# Varying a minibinder against the Tensin-2 SH2 domain

The binder covers a surface of the mouse Tensin-2 SH2 domain made of β-strands, their flanking loops and the edge of a helix. It is a helical minibinder of 81 residues. All structures and binding effects described here come from a predictive model, and none has been measured at the bench.

Target sequence: WYKPHLSRDQAIALLKDKDPGAFLIRDSHSFQGAYGLALKVATPPPSAQPWKGDPSEQLVRHFLIETGPKGVKIKGCPTEPYFGSLSALVSQHSISPISLPCCLRIPS

Starting binder: SLKNLSKREKIRLFKRIMGRVIEEAMRSGLSLREMRRLLRRLSKDPKIIKYGNEVVEAYERGVRNLEGFLDDMAEKFANEN

Co-folded model of the target and the binder:
Amino acid sequence: WYKPHLSRDQAIALLKDKDPGAFLIRDSHSFQGAYGLALKVATPPPSAQPWKGDPSEQLVRHFLIETGPKGVKIKGCPTEPYFGSLSALVSQHSISPISLPCCLRIPS
Amino acid sequence: SLKNLSKREKIRLFKRIMGRVIEEAMRSGLSLREMRRLLRRLSKDPKIIKYGNEVVEAYERGVRNLEGFLDDMAEKFANEN
């Protein structure tokens, strides 16, 4: 699931036709020391603009993963703990999604 | 001077400034006021400050797809003369 060189648009193209819970993690090209988590969801976010763009692309949501001295965490949820690694963050959110709208489906 | 920059160069400049602000906020846990102060230290251009404040507020609130929001603000900055 770690695809460091993918762009945000390439992540959308890979995930838009997959089942909800399909995901990947890429390096952020905008913010050094951050990651992008792209996640296929079943329903668009409340702020989605249904008249804009391909509807299947609006079902690929993006989350910023911050990296700091305490580890890695998803930005935007105050109760989200820091994790020691991306793998620990992924494992937790495959079982109980603290900051995500659904469980991550870890590829087999 | 910003007057001699192409649209692409304006976008790169805005993203470079905002990258520095947001990366420092992640590293040091900057408050919104501290992020705004850093932004004003990095640029005196009123348009950069205007759209840059939108980005720091979005980061502070934990807006989803912050990278896309940054792209949108950089485009608005580059198009406003």
């Amino acid at each position: 699931w770690y695809k460091p060189h993918l762009s945000r648009d390439q992540a959308i193209a890979l995930l838009k036709d997959k089942d909800p819970g399909a995901f990947l993690i890429r390096d952020s090209h905008s913010f050094q020391g951050a990651y992008g988590l792209a996640l296929k969801v079943a329903t668009p976010p409340p702020s989605a603009q249904p008249w804009k763009g391909d509807p299947s692309e609006q079902l690929v949501r993006h989350f910023l993963i911050e990296t700091g001295p305490k580890g890695v965490k998803i930005k935007g949820c105050p109760t989200e703990p820091y994790f020691g690694s991306l793998s620990a963050l992924v494992s937790q959110h495959s079982i109980s999604p603290i900051s995500l709208p659904c469980c991550l489906r870890i590829p087999s | 001077s910003l007057k001699n920059l192409s649209k692409r160069e304006k976008i790169r400049l805005f993203k470079r400034i905002m990258g520095r602000v947001i990366e420092e906020a992640m590293r040091s846990g900057l408050s919104l006021r501290e992020m705004r102060r850093l932004l004003r230290r990095l640029s005196k251009d009123p348009k950069i400050i205007k759209y840059g404040n939108e980005v720091v507020e979005a980061y502070e609130r934990g807006v989803r797809n912050l990278e896309g929001f940054l792209d949108d603000m950089a485009e608005k900055f580059a198009n406003e003369n």

On the target, Arg26, His62, Phe63, Leu64 and Glu66 lie in strands, and Arg8 in a helix. One target loop runs from Ser28 to Ala34 and includes Phe31, while another carries Lys75 and Gly76. Each mutant is made from, and compared with, the working design, meaning the best sequence so far.

## N65W

N65W ranks far worse than the starting binder and is dropped. Asn65, in a binder loop, hydrogen-bonds to target Arg8. With tryptophan there, the model cannot place the binder reliably, perhaps because the large ring does not fit this polar spot.

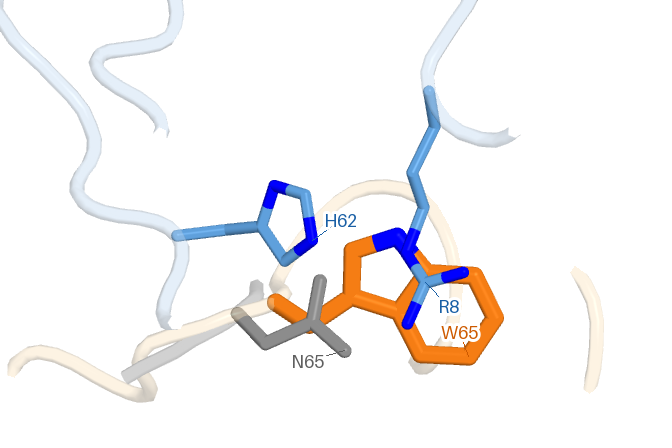
N65W beside target Arg8 and His62, with the old side chain gray, the new one orange and target residues blue. Each close-up shows one of several predicted models, with close polar atoms joined by dashes; only those that persist from model to model count as bonds in the text.

## Y59H

Y59H ranks far better and becomes the working design. In binder helix 3, Tyr59 hydrogen-bonds to target Glu66 and rests against Lys75. Histidine gives up Glu66 but adds hydrogen bonds to Lys75, and binder Arg64 gains a backbone-to-backbone hydrogen bond with target Leu64. The smaller ring may let the neighboring loop settle against the target strand.

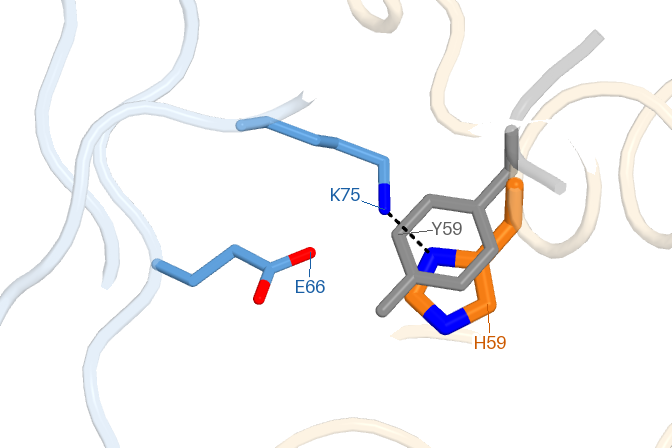
Y59H with target Glu66 and Lys75.

## E23T/G62Q/E67D

E23T/G62Q/E67D is expected to hurt greatly. Thr23, in binder helix 1, keeps a hydrogen bond to the target's Gln32 backbone but stops packing against Phe31 and Gln32. Binder loop residue 62 only grazes the target either way. In helix 4, Asp67 retains glutamate's bonds to target Arg26 and Ser28 but loses packing with Ser28 and Leu64. No substitution can be blamed alone.

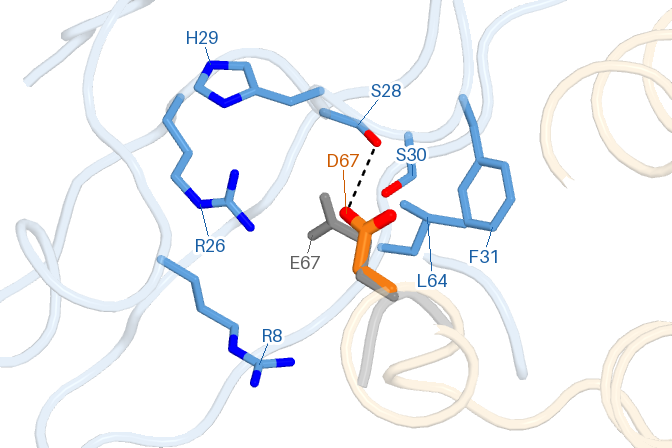
E67D with target Arg26, Ser28, Phe31 and Leu64.

## R64D

By the score, R64D is inferior. In the binder loop, aspartate turns a like-charge encounter with target Arg61 into a salt bridge. However, arginine's contacts with target Phe63, Leu64 and Ser99 disappear, as do the hydrogen bonds from binder His59 to Lys75. These losses seem to outweigh the bridge and other new contacts.

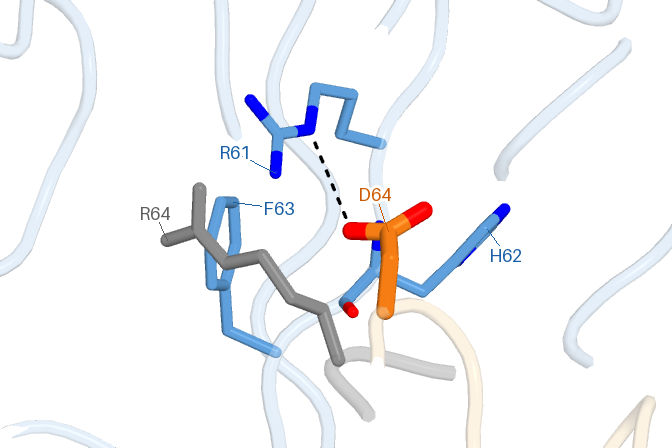
R64D near target Arg61, His62 and Phe63, with the old binder laid onto the new pose.

## E67A

E67A ranks far worse. Binder Glu67 forms a salt bridge with target Arg26 and a hydrogen bond with Ser28. Alanine can make neither, and no trustworthy complex emerges, suggesting that the carboxylate is an anchor.

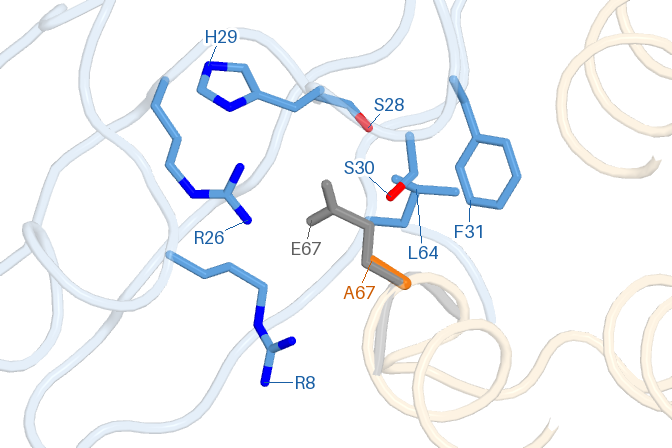
E67A laid onto the earlier design's pose, near target Arg26, Ser28 and Phe31.

## R27Q

R27Q is far inferior by the score. Arg27, in binder helix 1, only brushes target Pro69, yet glutamine leaves the binder's placement uncertain. The contacts do not explain this result.

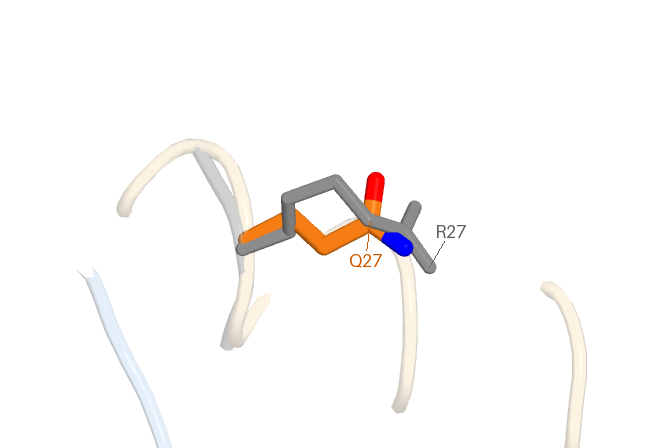
R27Q laid onto the earlier design's pose, with no target residue close enough to draw.

## E23M

E23M is expected to help, and it joins Y59H in the working design. Binder Met23 gives up the hydrogen bond to the target's Gln32 backbone, but extends its packing from Phe31 and Gln32 to Gly33 and Ala34. A flexible, nonpolar chain appears well suited to lying along this loop.

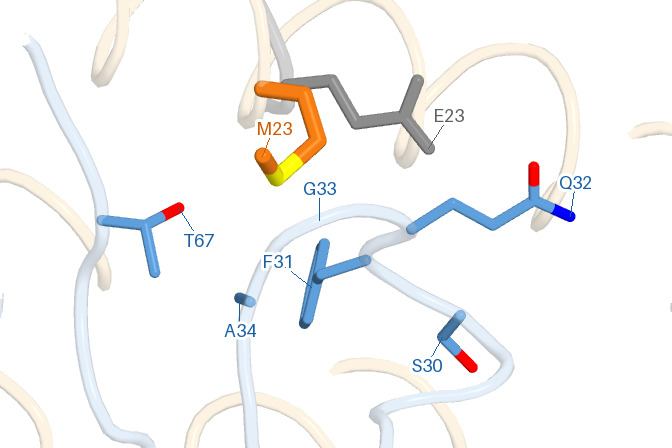
E23M with target Phe31, Gln32, Gly33 and Ala34.

## R64I

R64I ranks worse. Binder Ile64 preserves packing with target Phe63 and the backbone bond to Leu64, but lacks arginine's hydrogen bonds to the Lys75 and Ser99 backbones. That loss may contribute, or the β-branched side chain may sit poorly in the binder loop.

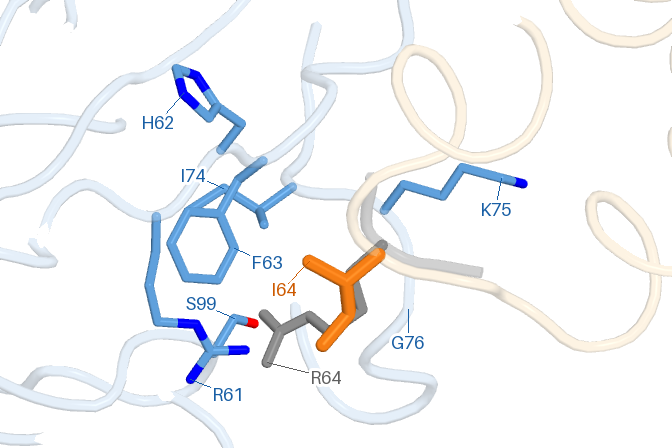
R64I with target Phe63, Lys75 and Ser99.

## R8K/H59Y/N65D

R8K/H59Y/N65D is superior by the score, and all three substitutions enter the working design. Binder residue 8 has no lasting target contact before or after. Binder Asp65 forms a salt bridge with target Arg8, while binder Asp71 loses its own. The restored Tyr59 hydrogen-bonds to target Glu66 and retains a backbone hydrogen bond to Lys75, and binder Met26 gains packing with target Ala34 and Leu64.

The new charge pair is a plausible contributor, but the substitutions are not tested separately, so this does not show that tyrosine now beats histidine.

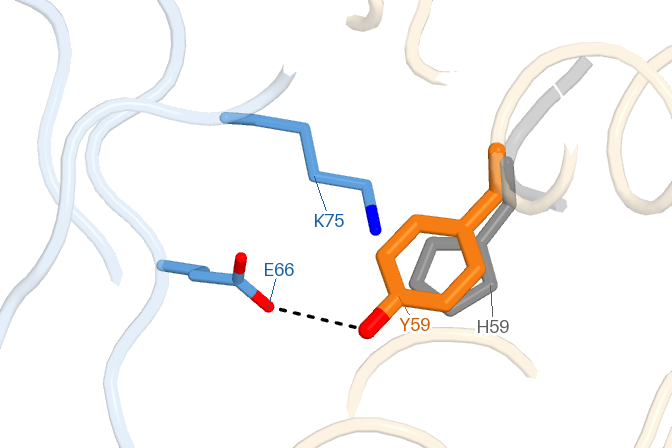
H59Y with target Glu66 and Lys75.

## M26R

M26R is expected to hurt badly. Met26, in binder helix 1, lies against target Ala34, Leu64 and Glu66. Arginine instead makes a salt bridge with Glu66 and hydrogen bonds to the target backbone, while binder Met23 loses its packing with Phe31, Gly33 and Ala34. The polar bonds apparently cannot replace this nonpolar fit.

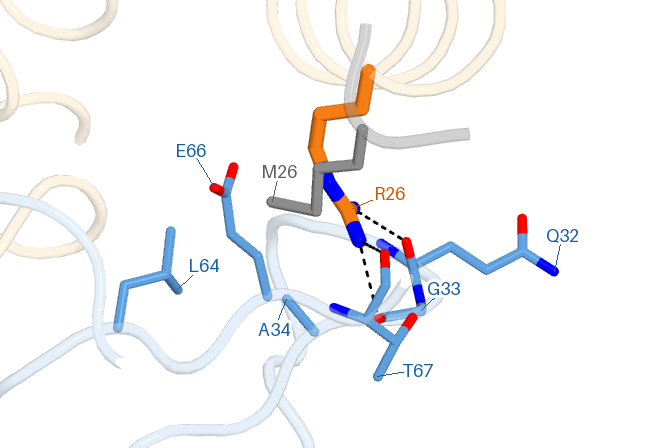
M26R with target Ala34, Leu64, Glu66 and Thr67.

## K15T

K15T ranks about the same and is not kept. Lys15, in binder helix 1, skims target Ser30, whereas threonine packs against it. This added contact seems to count for little.

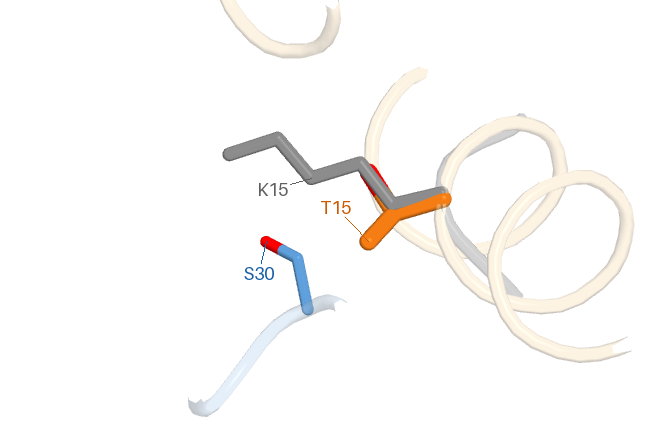
K15T with target Ser30.

## L66F

By the score, L66F is far inferior. Leu66, in binder helix 4, touches both target Phe31 and Leu64, but phenylalanine keeps only Phe31. Binder Arg64 also loses its backbone bond to Leu64, and binder Met23 loses some loop packing. The bulkier ring may push its neighbors out of position.

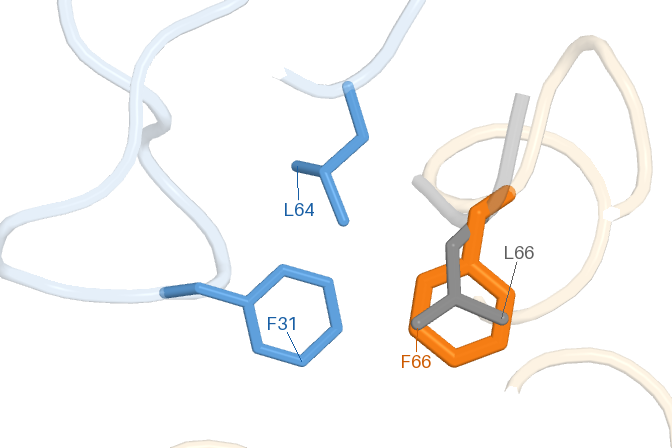
L66F with target Phe31 and Leu64.

## E67L

E67L ranks far worse. Leucine cannot reproduce binder Glu67's bonds to target Arg26 and Ser28, and the model finds no convincing placement. As with alanine, the missing carboxylate is the likely cause, and nonpolar bulk does not compensate.

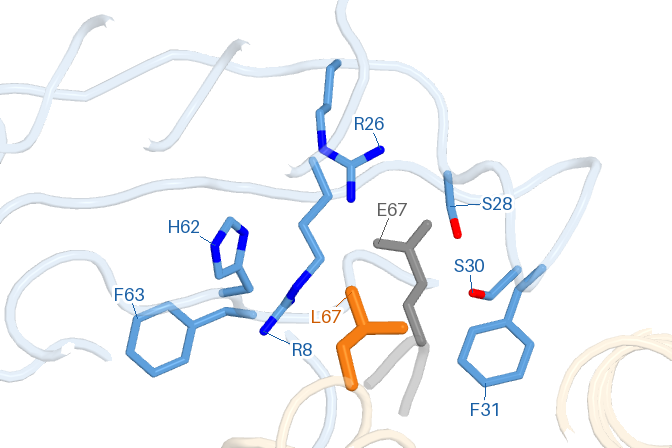
E67L laid onto the earlier design's pose, near target Arg26, Ser28 and Phe31.

## M26K

M26K is expected to hurt severely. Binder Lys26 trades methionine's packing for hydrogen bonds to target Gly33 and Thr67, and binder Met23 again loses Phe31, Gly33 and Ala34. The resemblance to M26R suggests that Met26 helps seat Met23.

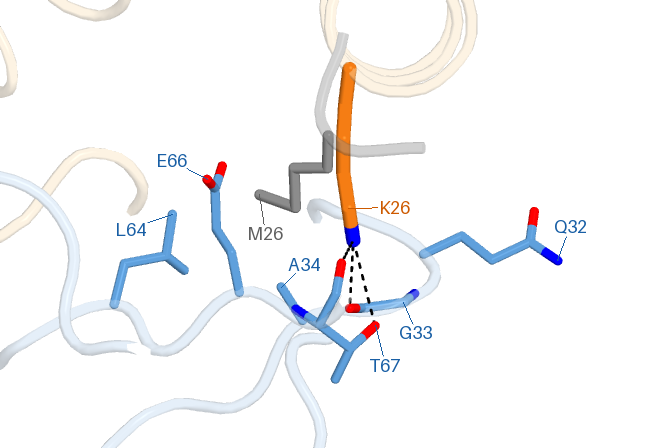
M26K with target Gly33, Ala34, Glu66 and Thr67.

## M23Y/G62Q/L70Y

Together, M23Y/G62Q/L70Y rank far worse. Binder Gln62 now packs against target Lys75 and Gly76, and Tyr70 in helix 4 reaches target Ser30 as well as Phe31. But binder Tyr23 retains only Gln32, and binder Met26 and Arg64 both lose their links to target Leu64. The added bulk may disturb the fit, though each substitution's share is unknown.

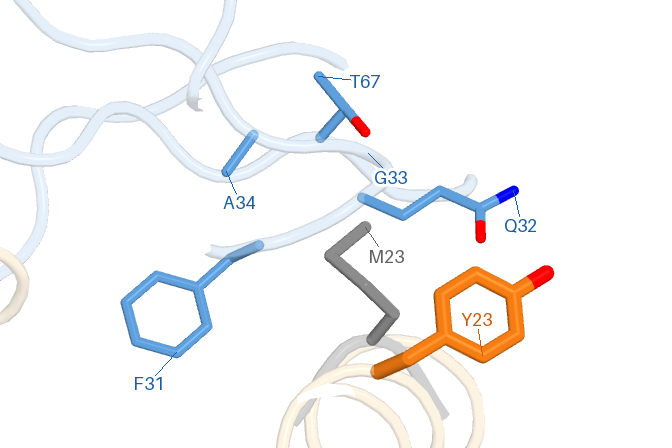
M23Y with target Phe31, Gln32, Gly33 and Ala34.

## M26N

M26N is far inferior by the score. Binder Asn26 touches target Glu66 and hydrogen-bonds to the Thr67 backbone, but misses Ala34 and Leu64. Binder Met23 loses Gly33 and Ala34. Since asparagine is neutral, lost nonpolar packing explains the position 26 mutants better than charge alone does.

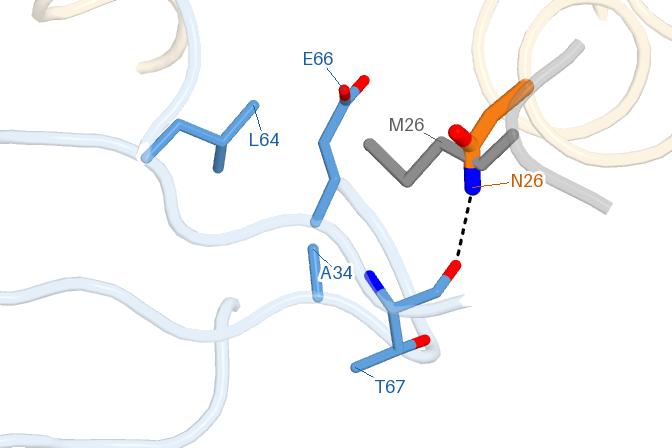
M26N with target Ala34, Leu64, Glu66 and Thr67.

## M23Q/R64F/E67D

M23Q/R64F/E67D is expected to hurt greatly. Binder Gln23 bonds to the target's Gln32 backbone but leaves Gly33 and Ala34. Binder Phe64 packs against target Lys75 but lacks arginine's side-chain hydrogen bonds, while binder Asp67 still bridges to target Arg26. Both mutants containing E67D fare poorly, although neither isolates it.

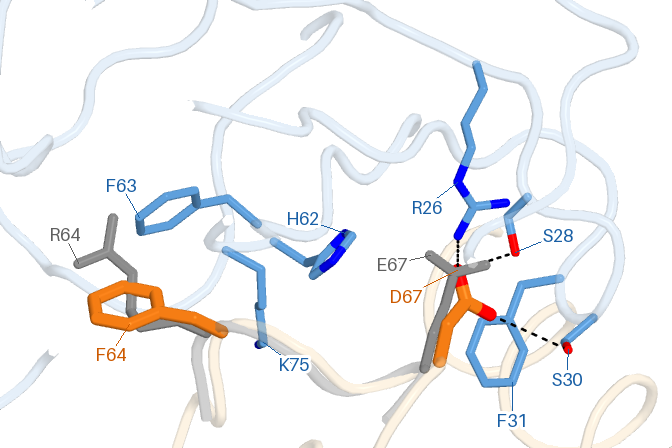
R64F and E67D with target Arg26, Ser28, Phe63 and Lys75.

## R64M

R64M leaves the ranking essentially unchanged, so arginine stays. Binder Met64 keeps the packing with target Phe63 and the backbone bond to Leu64, suggesting that arginine's extra hydrogen bonds are dispensable here. Isoleucine makes the same contacts yet ranks worse in an earlier working design, so branching or the surrounding sequence may account for the difference.

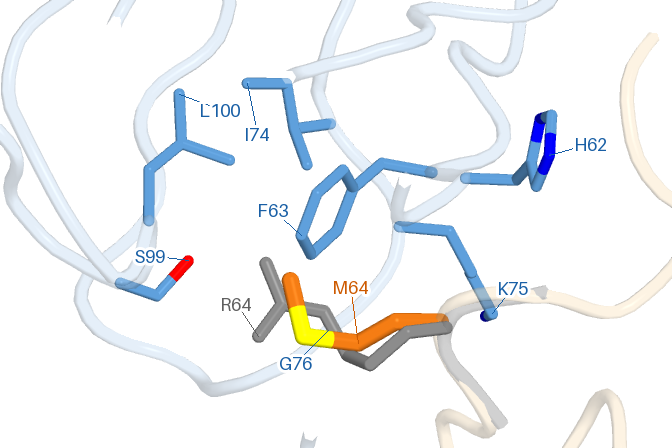
R64M with target Phe63, Lys75, Gly76 and Ser99.

## K15T/R37E/R64D

K15T/R37E/R64D ranks far worse. Binder Thr15 and Glu37, the latter in helix 2, make no persistent target contact. Binder Asp64 again pairs with target Arg61 while losing arginine's contacts, including Phe63 and Leu64, and binder Leu66 also leaves Leu64. The single mutants make R64D the likeliest cause, but R37E may contribute.

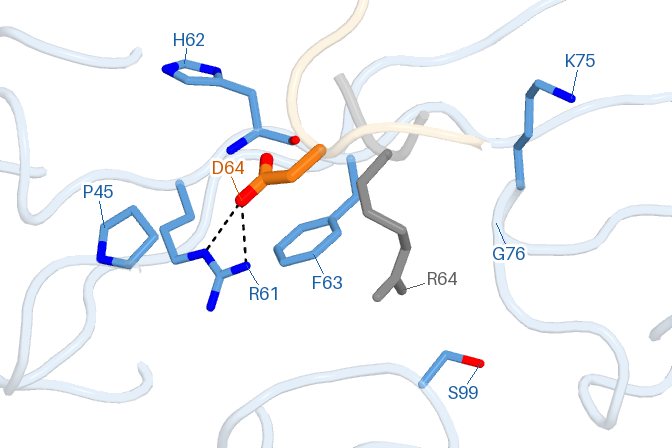
R64D with target Arg61, Phe63, Lys75 and Ser99.

## The resulting design

The best design is R8K/E23M/N65D relative to the start, with tyrosine again at binder position 59. It ranks far better than the starting binder, and its interface is predicted with confidence.

Final binder: SLKNLSKKEKIRLFKRIMGRVIMEAMRSGLSLREMRRLLRRLSKDPKIIKYGNEVVEAYERGVRDLEGFLDDMAEKFANEN

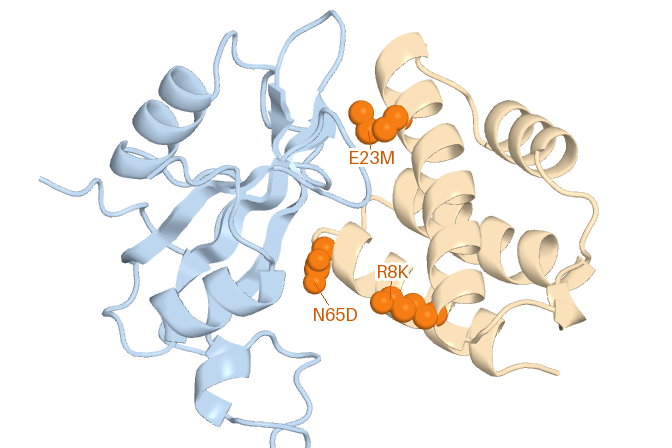
The whole final complex, with the target pale blue, the binder pale orange and side chains that differ from the start as orange spheres.

## What this target wants from a binder

The predictions favor glutamate at binder position 67, paired with target Arg26 and Ser28. They also favor a nonpolar face, with binder Ile22, Met23, Leu66 and Leu70 around target Phe31, and binder Met26 against Ala34 and Leu64. Methionine is the best residue tried at both 23 and 26.

In the binder loop, position 64 does best with a long, flexible side chain, arginine or methionine, that lies on target Phe63 and preserves the backbone bond to Leu64. Position 65 suits asparagine or aspartate near target Arg8. At 59, histidine and tyrosine both engage target Lys75: histidine wins the only direct comparison, while tyrosine appears in the best design.

The predictions disfavor nonpolar residues at binder position 67, polar or positively charged ones at 26, aspartate or isoleucine at 64, large rings at 65 or 66 and, for unclear reasons, glutamine at 27. They also argue against gaining a salt bridge at the expense of existing packing and backbone pairing.